# Side-chain changes at a nanobody interface with a Bacillus toyonensis protein

The surface this nanobody covers on its target, a transporter-associated domain-containing protein from Bacillus toyonensis, consists of a short helix, the loops on either side of it and a nearby strand. It presents nonpolar side chains, exposed backbone groups and several charges.

Target sequence: MDGKLLISDVNERFGLDIDDSELDTIGGWILMQKPEVESGTSVEVQNYQFKVKEMEGHQVKRVEAIKKEKNEPDP

Starting nanobody: QVQLQESGGGLVQAGGSLRLSCAASGISIKKPFVAWYRQTPGKQRERIAIILINGTIDYVDSVKGRFTISRDDAKNTMYLQMNSLIPEDTAVYYCNLREIRDYSYTDFWGRGTQVTVSS

This is the structural model for those sequences.
């Protein structure tokens, strides 16, 4: 996903409660979580891990959402 | 206009203590990462202490247990308490704010304050 996607859209799509009171974008939120963000940096929230796939200078360009291991019953 | 002003540096004997201050204007220290860096001649500036936005504090191993970073949001000022100083701590100390906007960041720097630790 693109780093400029709105946190509200990410929350809706993945069923998350990421705080969007300070910044609007998922890339901005990742930058707020860690002091050094580069390709490969991961930030965890609830049952997801968000991994930075690409930086462009000081911008978070691409982000990957990875579902964390949990107890999932077979449907 | 963002300005950062360090103070509290100086000459101190080994084993002594100093407290550095960094007063910010034009930007709140509440939102950005707040950090202290230091630089010795001929070396790159290194981050030695940081307060993350969630309040978590991290130090490099060489200062852990001796230095304490803090901030006073009401005074818009951050501090570095330096105890048990050794000659290797001699450096110019800089405060840093990293502001995050949209999906990018910008760094702001103070002009630095000299700390000299004599043996």
């Amino acid at each position: 996903m693109d780093g400029k996607l709105l946190i509200s859209d990410v929350n809706e799509r993945f069923g998350l409660d990421i705080d969007d009171s300070e910044l609007d974008t998922i890339g901005g939120w990742i930058l707020m979580q860690k002091p050094e963000v580069e390709s490969g940096t991961s930030v965890e929230v609830q049952n997801y891990q968000f991994k930075v796939k690409e930086m462009e200078g000081h911008q978070v360009k691409r982000v990957e959402a990875i579902k964390k291991e949990k107890n999932e019953p077979d449907p | 206009q963002v300005q950062l002003q360090e103070s509290g540096g100086g000459l101190v004997q080994a084993g002594g203590s100093l407290r550095l201050s960094c007063a910010a204007s034009g930007i709140s220290i509440k939102k950005p990462f707040v950090a202290w860096y230091r630089q010795t001649p001929g070396k790159q500036r290194e981050r030695i202490a940081i307060i993350l936005i969630n309040g978590t504090i991290d130090y490099v191993d060489s200062v852990k247990g001796r230095f304490t970073i803090s901030r006073d949001d009401a005074k818009n000022t951050m501090y570095l308490q330096m105890n048990s100083l050794i000659p290797e701590d001699t450096a110019v100390y800089y405060c840093n704010l990293r502001e995050i906007r949209d999906y990018s960041y910008t760094d702001f720097w103070g002009r630095g304050t000299q700390v000299t630790v004599s043996s």

Residues are numbered sequentially along each chain, not by an antibody convention. At the outset, the binder's CDR3 lies against the target's helix and forms backbone hydrogen bonds with target T25, G28, H58 and V60. CDR1 and CDR2 gather around target M32 and P35, while binder K31 and R47 form salt bridges with target E22 and E36, respectively.

All structures and changes in binding described here are computed predictions, not measurements. Each step starts from the best design so far and is compared with it.

## Y105T

Y105T is a predicted impairment of binding, and a large one. In the starting CDR3, Y105 rests against target L31 and H58 and is hydrogen-bonded to the latter through its backbone. With threonine, the complex cannot be modelled reliably, perhaps because so short a side chain cannot replace the ring's packing. Tyrosine stays.

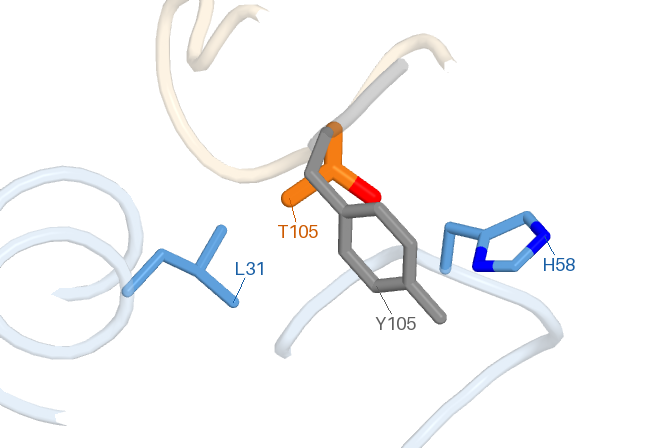
Y105T beside target L31 and H58, with the old side chain in gray, the new one in orange and target residues in blue. These views use one predicted model apiece and draw its polar contacts as dashes; the description keeps to bonds found in a majority of the models.

## D102S/Y105N

Against the best design so far, D102S/Y105N is predicted to make a poorer binder. Binder D102 ordinarily holds target T25 and G28 through backbone hydrogen bonds, and Y105 again loses its ring. The variant has no dependable placement on the target, and the loss cannot be assigned to either change. Neither is kept.

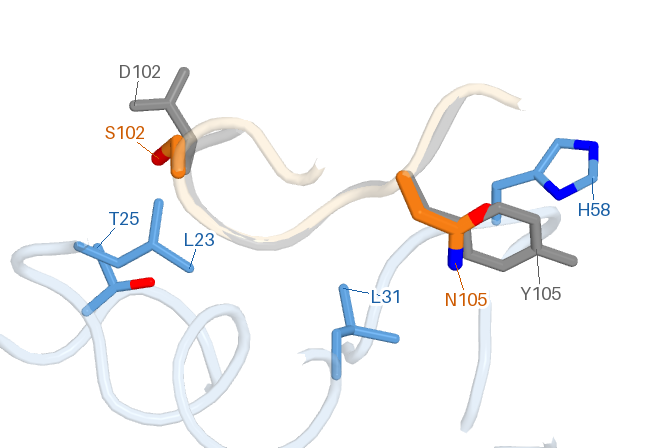
D102S/Y105N with target L23, T25, L31 and H58.

## L52H

For L52H, the computed verdict is beneficial, and the change is carried forward. Like leucine, histidine at this CDR2 position lies against target P35. Elsewhere, binder F33 loses contact with target L31, and binder Y103 with target G3. A flat ring may suit the proline, but the contacts do not establish why the design improves.

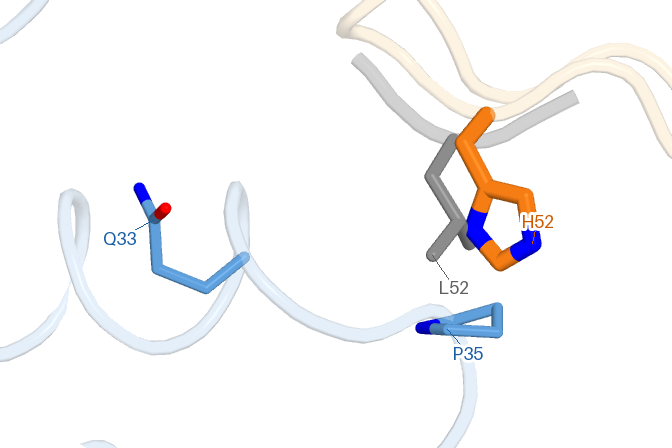
L52H near target Q33 and P35.

## Y103I

Y103I is predicted to improve binding, and it is adopted. The CDR3 isoleucine preserves tyrosine's packing against target K4 and Q59 and its backbone bond to V60, but touches G3 and T25 in place of G27. Next door, binder S104 trades packing against target Q59 for a hydrogen bond. A compact, branched side chain may let this part of the loop settle more favorably.

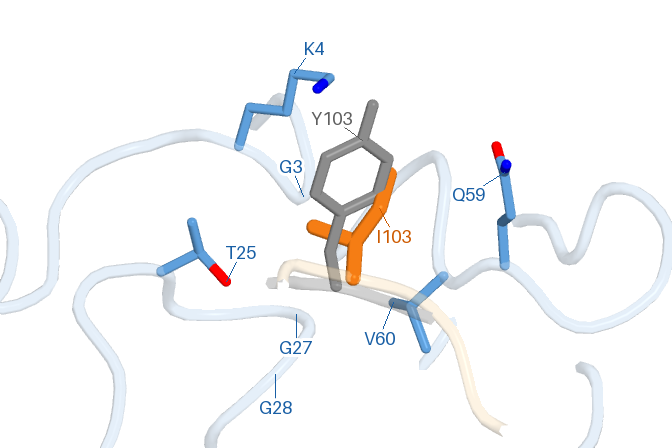
Y103I among target G3, K4, T25, G27, Q59 and V60.

## P32N/V34L

With P32N/V34L, predicted affinity rises above that of the best design so far, and both changes are retained. Neither CDR1 position touches the target consistently, before or after, but neighboring K31 now packs against its salt-bridge partner, target E22. The benefit may be indirect, through loop shape, and the two contributions cannot be separated.

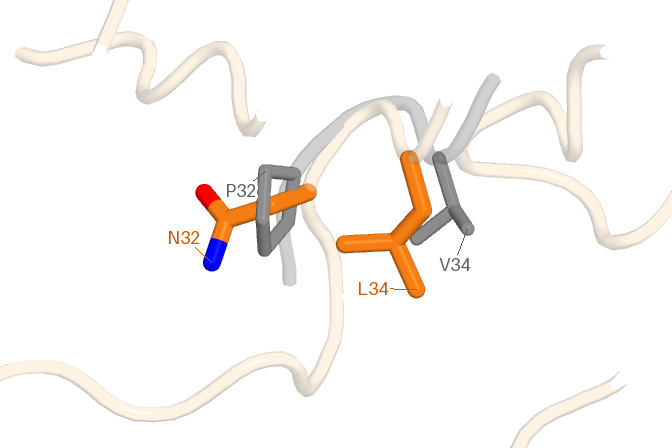
P32N/V34L in the binder, with no target residue close enough to be drawn.

## F33W

The expected outcome of F33W for engagement of the target is a loss. In CDR1, phenylalanine covers target M32, K34 and P35. Tryptophan additionally reaches target Q33 and hydrogen-bonds to the L31 backbone, but binder H52 loses target P35 and binder I100 loses target G28. The larger ring seems to gain contacts at its neighbors' expense, and F33 remains.

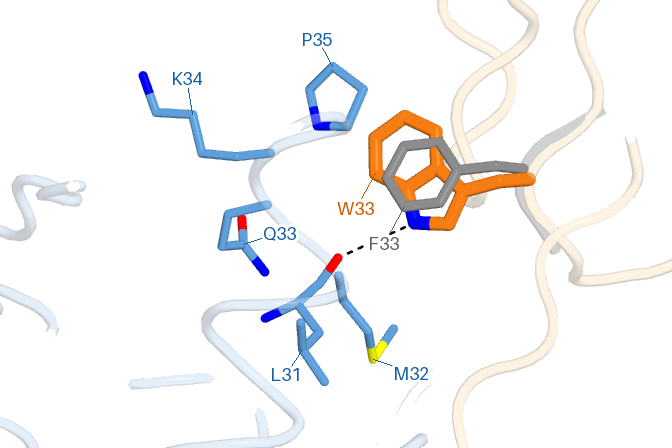
F33W against target L31, M32, Q33, K34 and P35.

## R98S

R98S brings a severe predicted impairment and is discarded. The CDR3 arginine donates a hydrogen bond to the backbone of target P35, whereas serine, presumably too short, makes no lasting contact. Packing is also lost between binder K31 and target E22 and between binder I100 and target G28. A new hydrogen bond from binder Y37 to target E36 does not compensate.

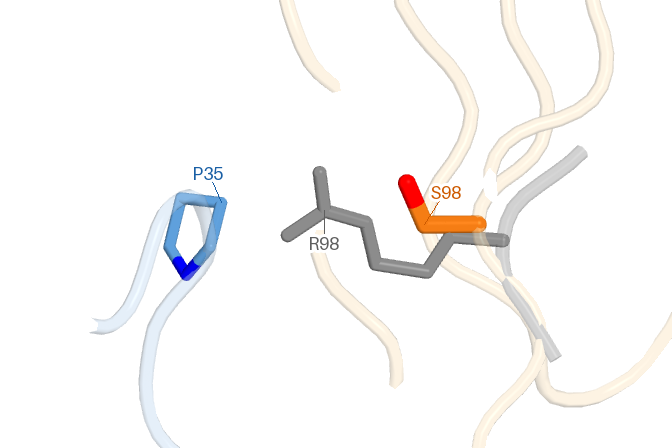
R98S beside target P35.

## F33I/Y105Q

F33I/Y105Q is predicted to leave the nanobody a far poorer binder than the best design so far, and it is dropped. It removes the rings that cover target M32, K34 and P35 and target L31 and H58. Lost aromatic packing is a plausible cause, but no trustworthy model of the complex emerges, and neither change is isolated.

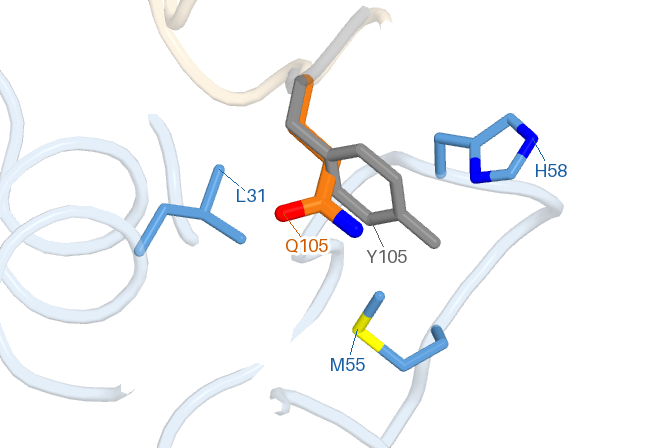
The Y105Q change with target L31, M55 and H58.

## I103Y

The reversion I103Y is computed to be strongly detrimental, so isoleucine stays. Tyrosine keeps all of isoleucine's target partners and adds G27. However, binder S104 exchanges its hydrogen bond to target Q59 for packing, and binder D102 loses a salt bridge to target K4 that the best design so far has acquired. The cost appears to lie in these flanking polar interactions.

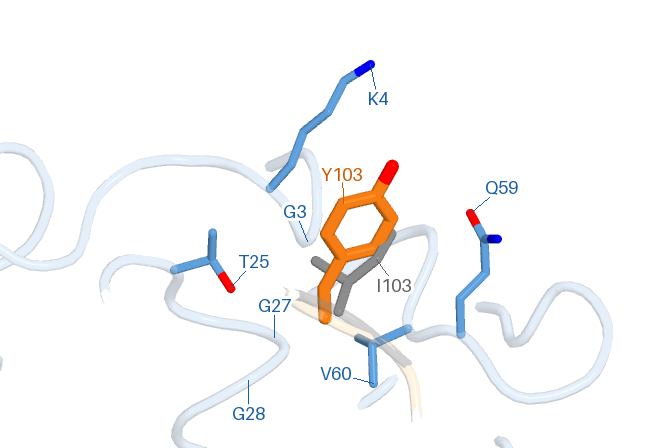
I103Y among target G3, K4, T25, G27, Q59 and V60.

## I53H

I53H is expected to impair binding and is not kept. Either residue at this CDR2 position rests on target M32, so the contacts leave the difference unexplained. Methionine's nonpolar side chain may simply be better matched by isoleucine than by a more polar imidazole ring.

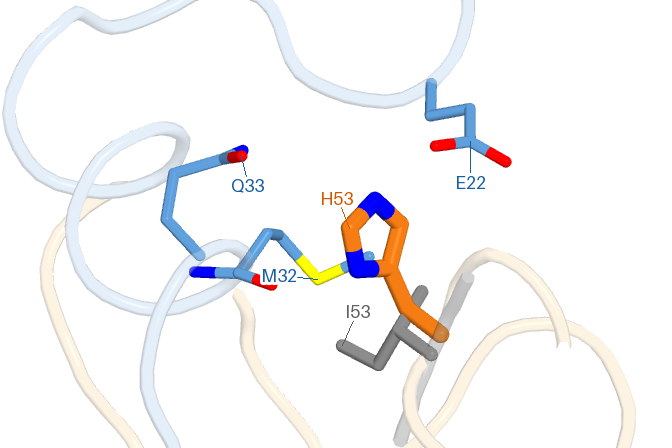
I53H near target E22, M32 and Q33.

## I50M

With I50M, modelled affinity falls below that of the best design so far, and isoleucine is retained. Both side chains meet target P35 from CDR2, with no difference in contacts to account for the loss. Methionine is more flexible and may pay a greater price for being held in place.

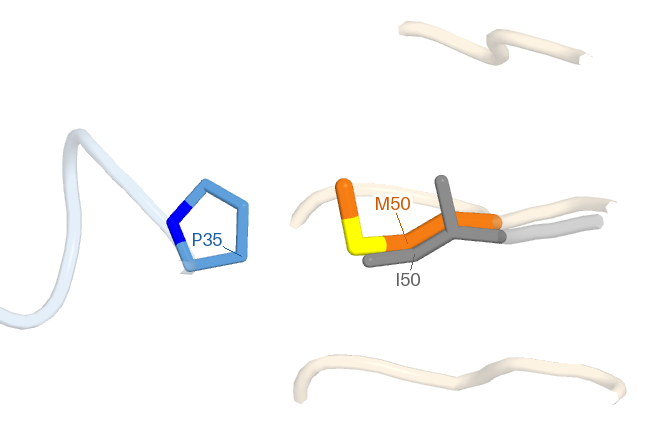
I50M beside target P35.

## R98K

The predicted outcome of R98K is essentially no change in engagement, and arginine stays. Lysine preserves the hydrogen bond to the backbone of target P35 and also packs against that residue. Set beside the serine result, this suggests that the position needs a long, positively charged donor, which either basic residue can supply.

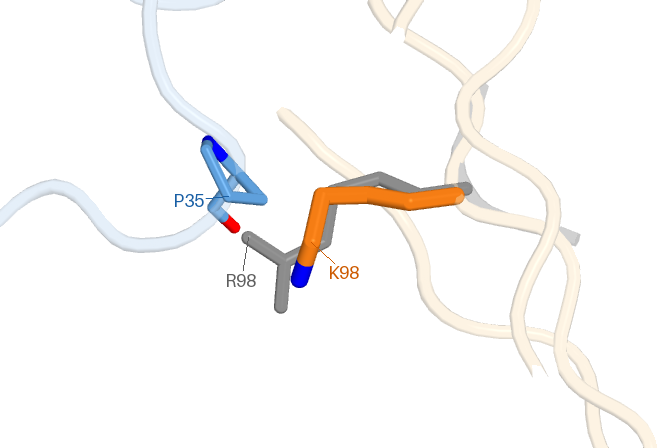
R98K beside target P35.

## F33L

F33L amounts to a major predicted impairment and is rejected. Where phenylalanine covers target M32, K34 and P35, leucine only grazes L31 and M32. New contacts from binder I53 to target E22 and from binder Y105 to target V37 do not restore the balance. Hydrophobicity alone seems insufficient here, and the tryptophan result suggests that ring size matters too.

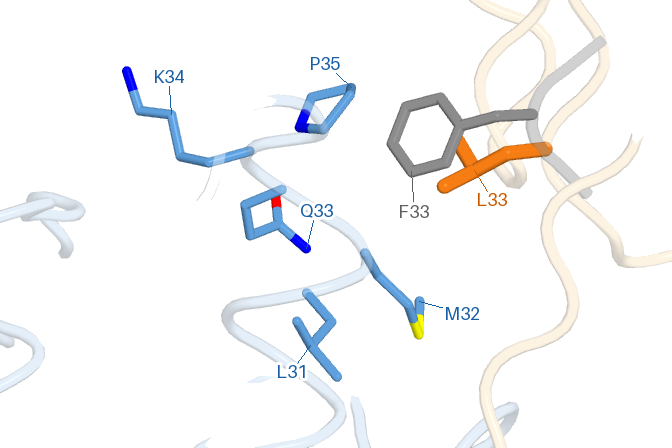
F33L against target L31, M32, Q33, K34 and P35.

## D58Q/I103Y

Relative to the best design so far, D58Q/I103Y is expected to give a much poorer binder, and neither change is kept. Binder position 58, in CDR2, has no stable target contact with either residue. Tyrosine touches target G27 instead of G3 and T25, and binder D102 and S104 again lose their polar links to target K4 and Q59. Since I103Y alone is very unfavorable, it could explain the result without any effect of D58Q.

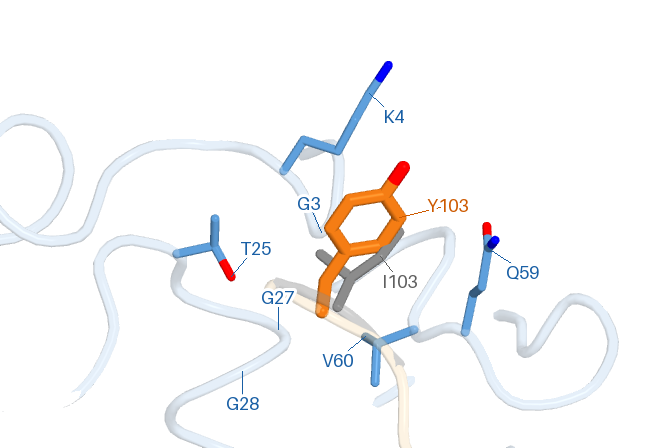
The I103Y change with target G3, K4, T25, G27, Q59 and V60.

## I53S/S104P

The computed verdict on I53S/S104P is strongly detrimental, and the pair is set aside. No reliable bound arrangement is found. Serine offers less nonpolar surface to target M32, while proline lacks the hydroxyl available to target Q59 and constrains the CDR3 backbone. Either change, or both, could be responsible.

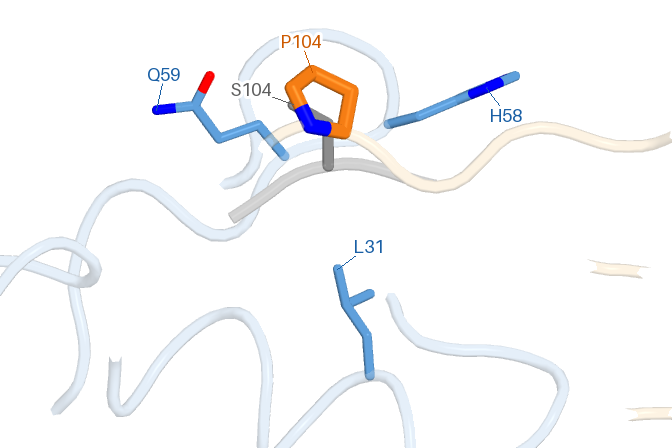
The S104P change with target L31, H58 and Q59.

## I103L

I103L is predicted to weaken binding, so isoleucine remains. Leucine keeps the contacts with target G3, K4, Q59 and V60 but shifts from T25 to G27. Binder S104 gains packing against target Q59, and binder D102 loses its salt bridge to target K4. Because these side chains are isomers, the preference likely reflects shape, specifically branching close to the backbone.

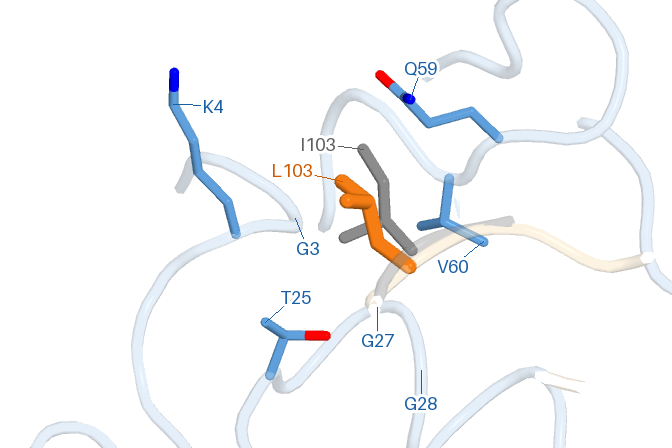
I103L among target G3, K4, T25, G27, Q59 and V60.

## H52M

With H52M, predicted affinity stays about level with that of the best design so far, and histidine is kept. Methionine lies against target P35, just as histidine and leucine do. A ring therefore seems unnecessary at this position, and leucine's poorer showing remains unexplained.

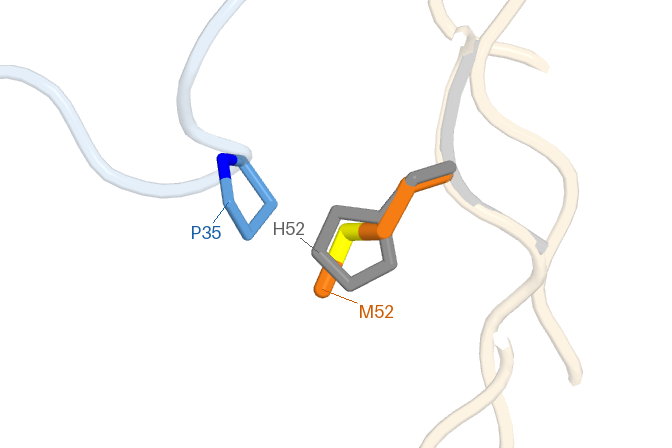
H52M beside target P35.

## The resulting design and the target's preferences

The best design overall carries P32N/V34L/L52H/Y103I. It is predicted to bind far better than the starting nanobody, and its interface is modelled with confidence.

Final nanobody: QVQLQESGGGLVQAGGSLRLSCAASGISIKKNFLAWYRQTPGKQRERIAIIHINGTIDYVDSVKGRFTISRDDAKNTMYLQMNSLIPEDTAVYYCNLREIRDISYTDFWGRGTQVTVSS

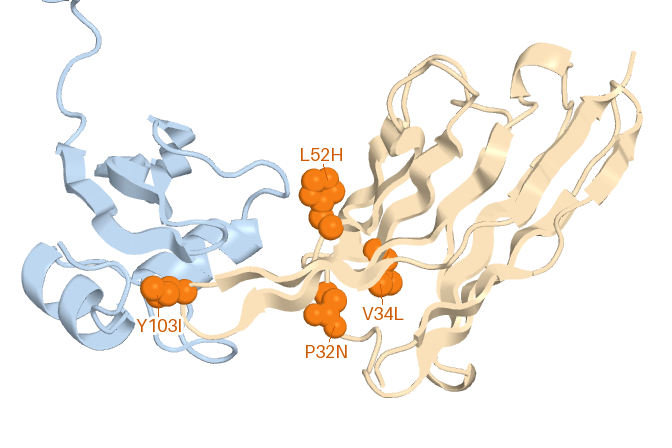
The whole final complex, with the target in pale blue, the binder in pale orange and the side chains of P32N/V34L/L52H/Y103I as orange spheres.

The predictions favor a CDR3 that combines backbone hydrogen bonds with closely fitted packing. Binder I100 supplies nonpolar contact to target L23, G28, L31 and M32, and Y105 covers target L31 and H58. Between them, isoleucine is preferred at 103, apparently because it best accommodates the bonds from binder D102 and S104 to target K4 and Q59.

Around target M32 and P35, the models favor a binder with phenylalanine at 33, isoleucine at 50 and 53, histidine or methionine at 52, and arginine or lysine at 98. Binder N32 and L34 are favored as a pair. The salt bridges from binder K31 and R47 to target E22 and E36 persist, although neither position is varied.

The predictions argue against shortening binder residues 98 or 105, against leucine or tryptophan at 33, and against tyrosine or leucine at 103. On this surface, a side chain that touches more of the target can still lower expected affinity if its neighbors lose their own contacts.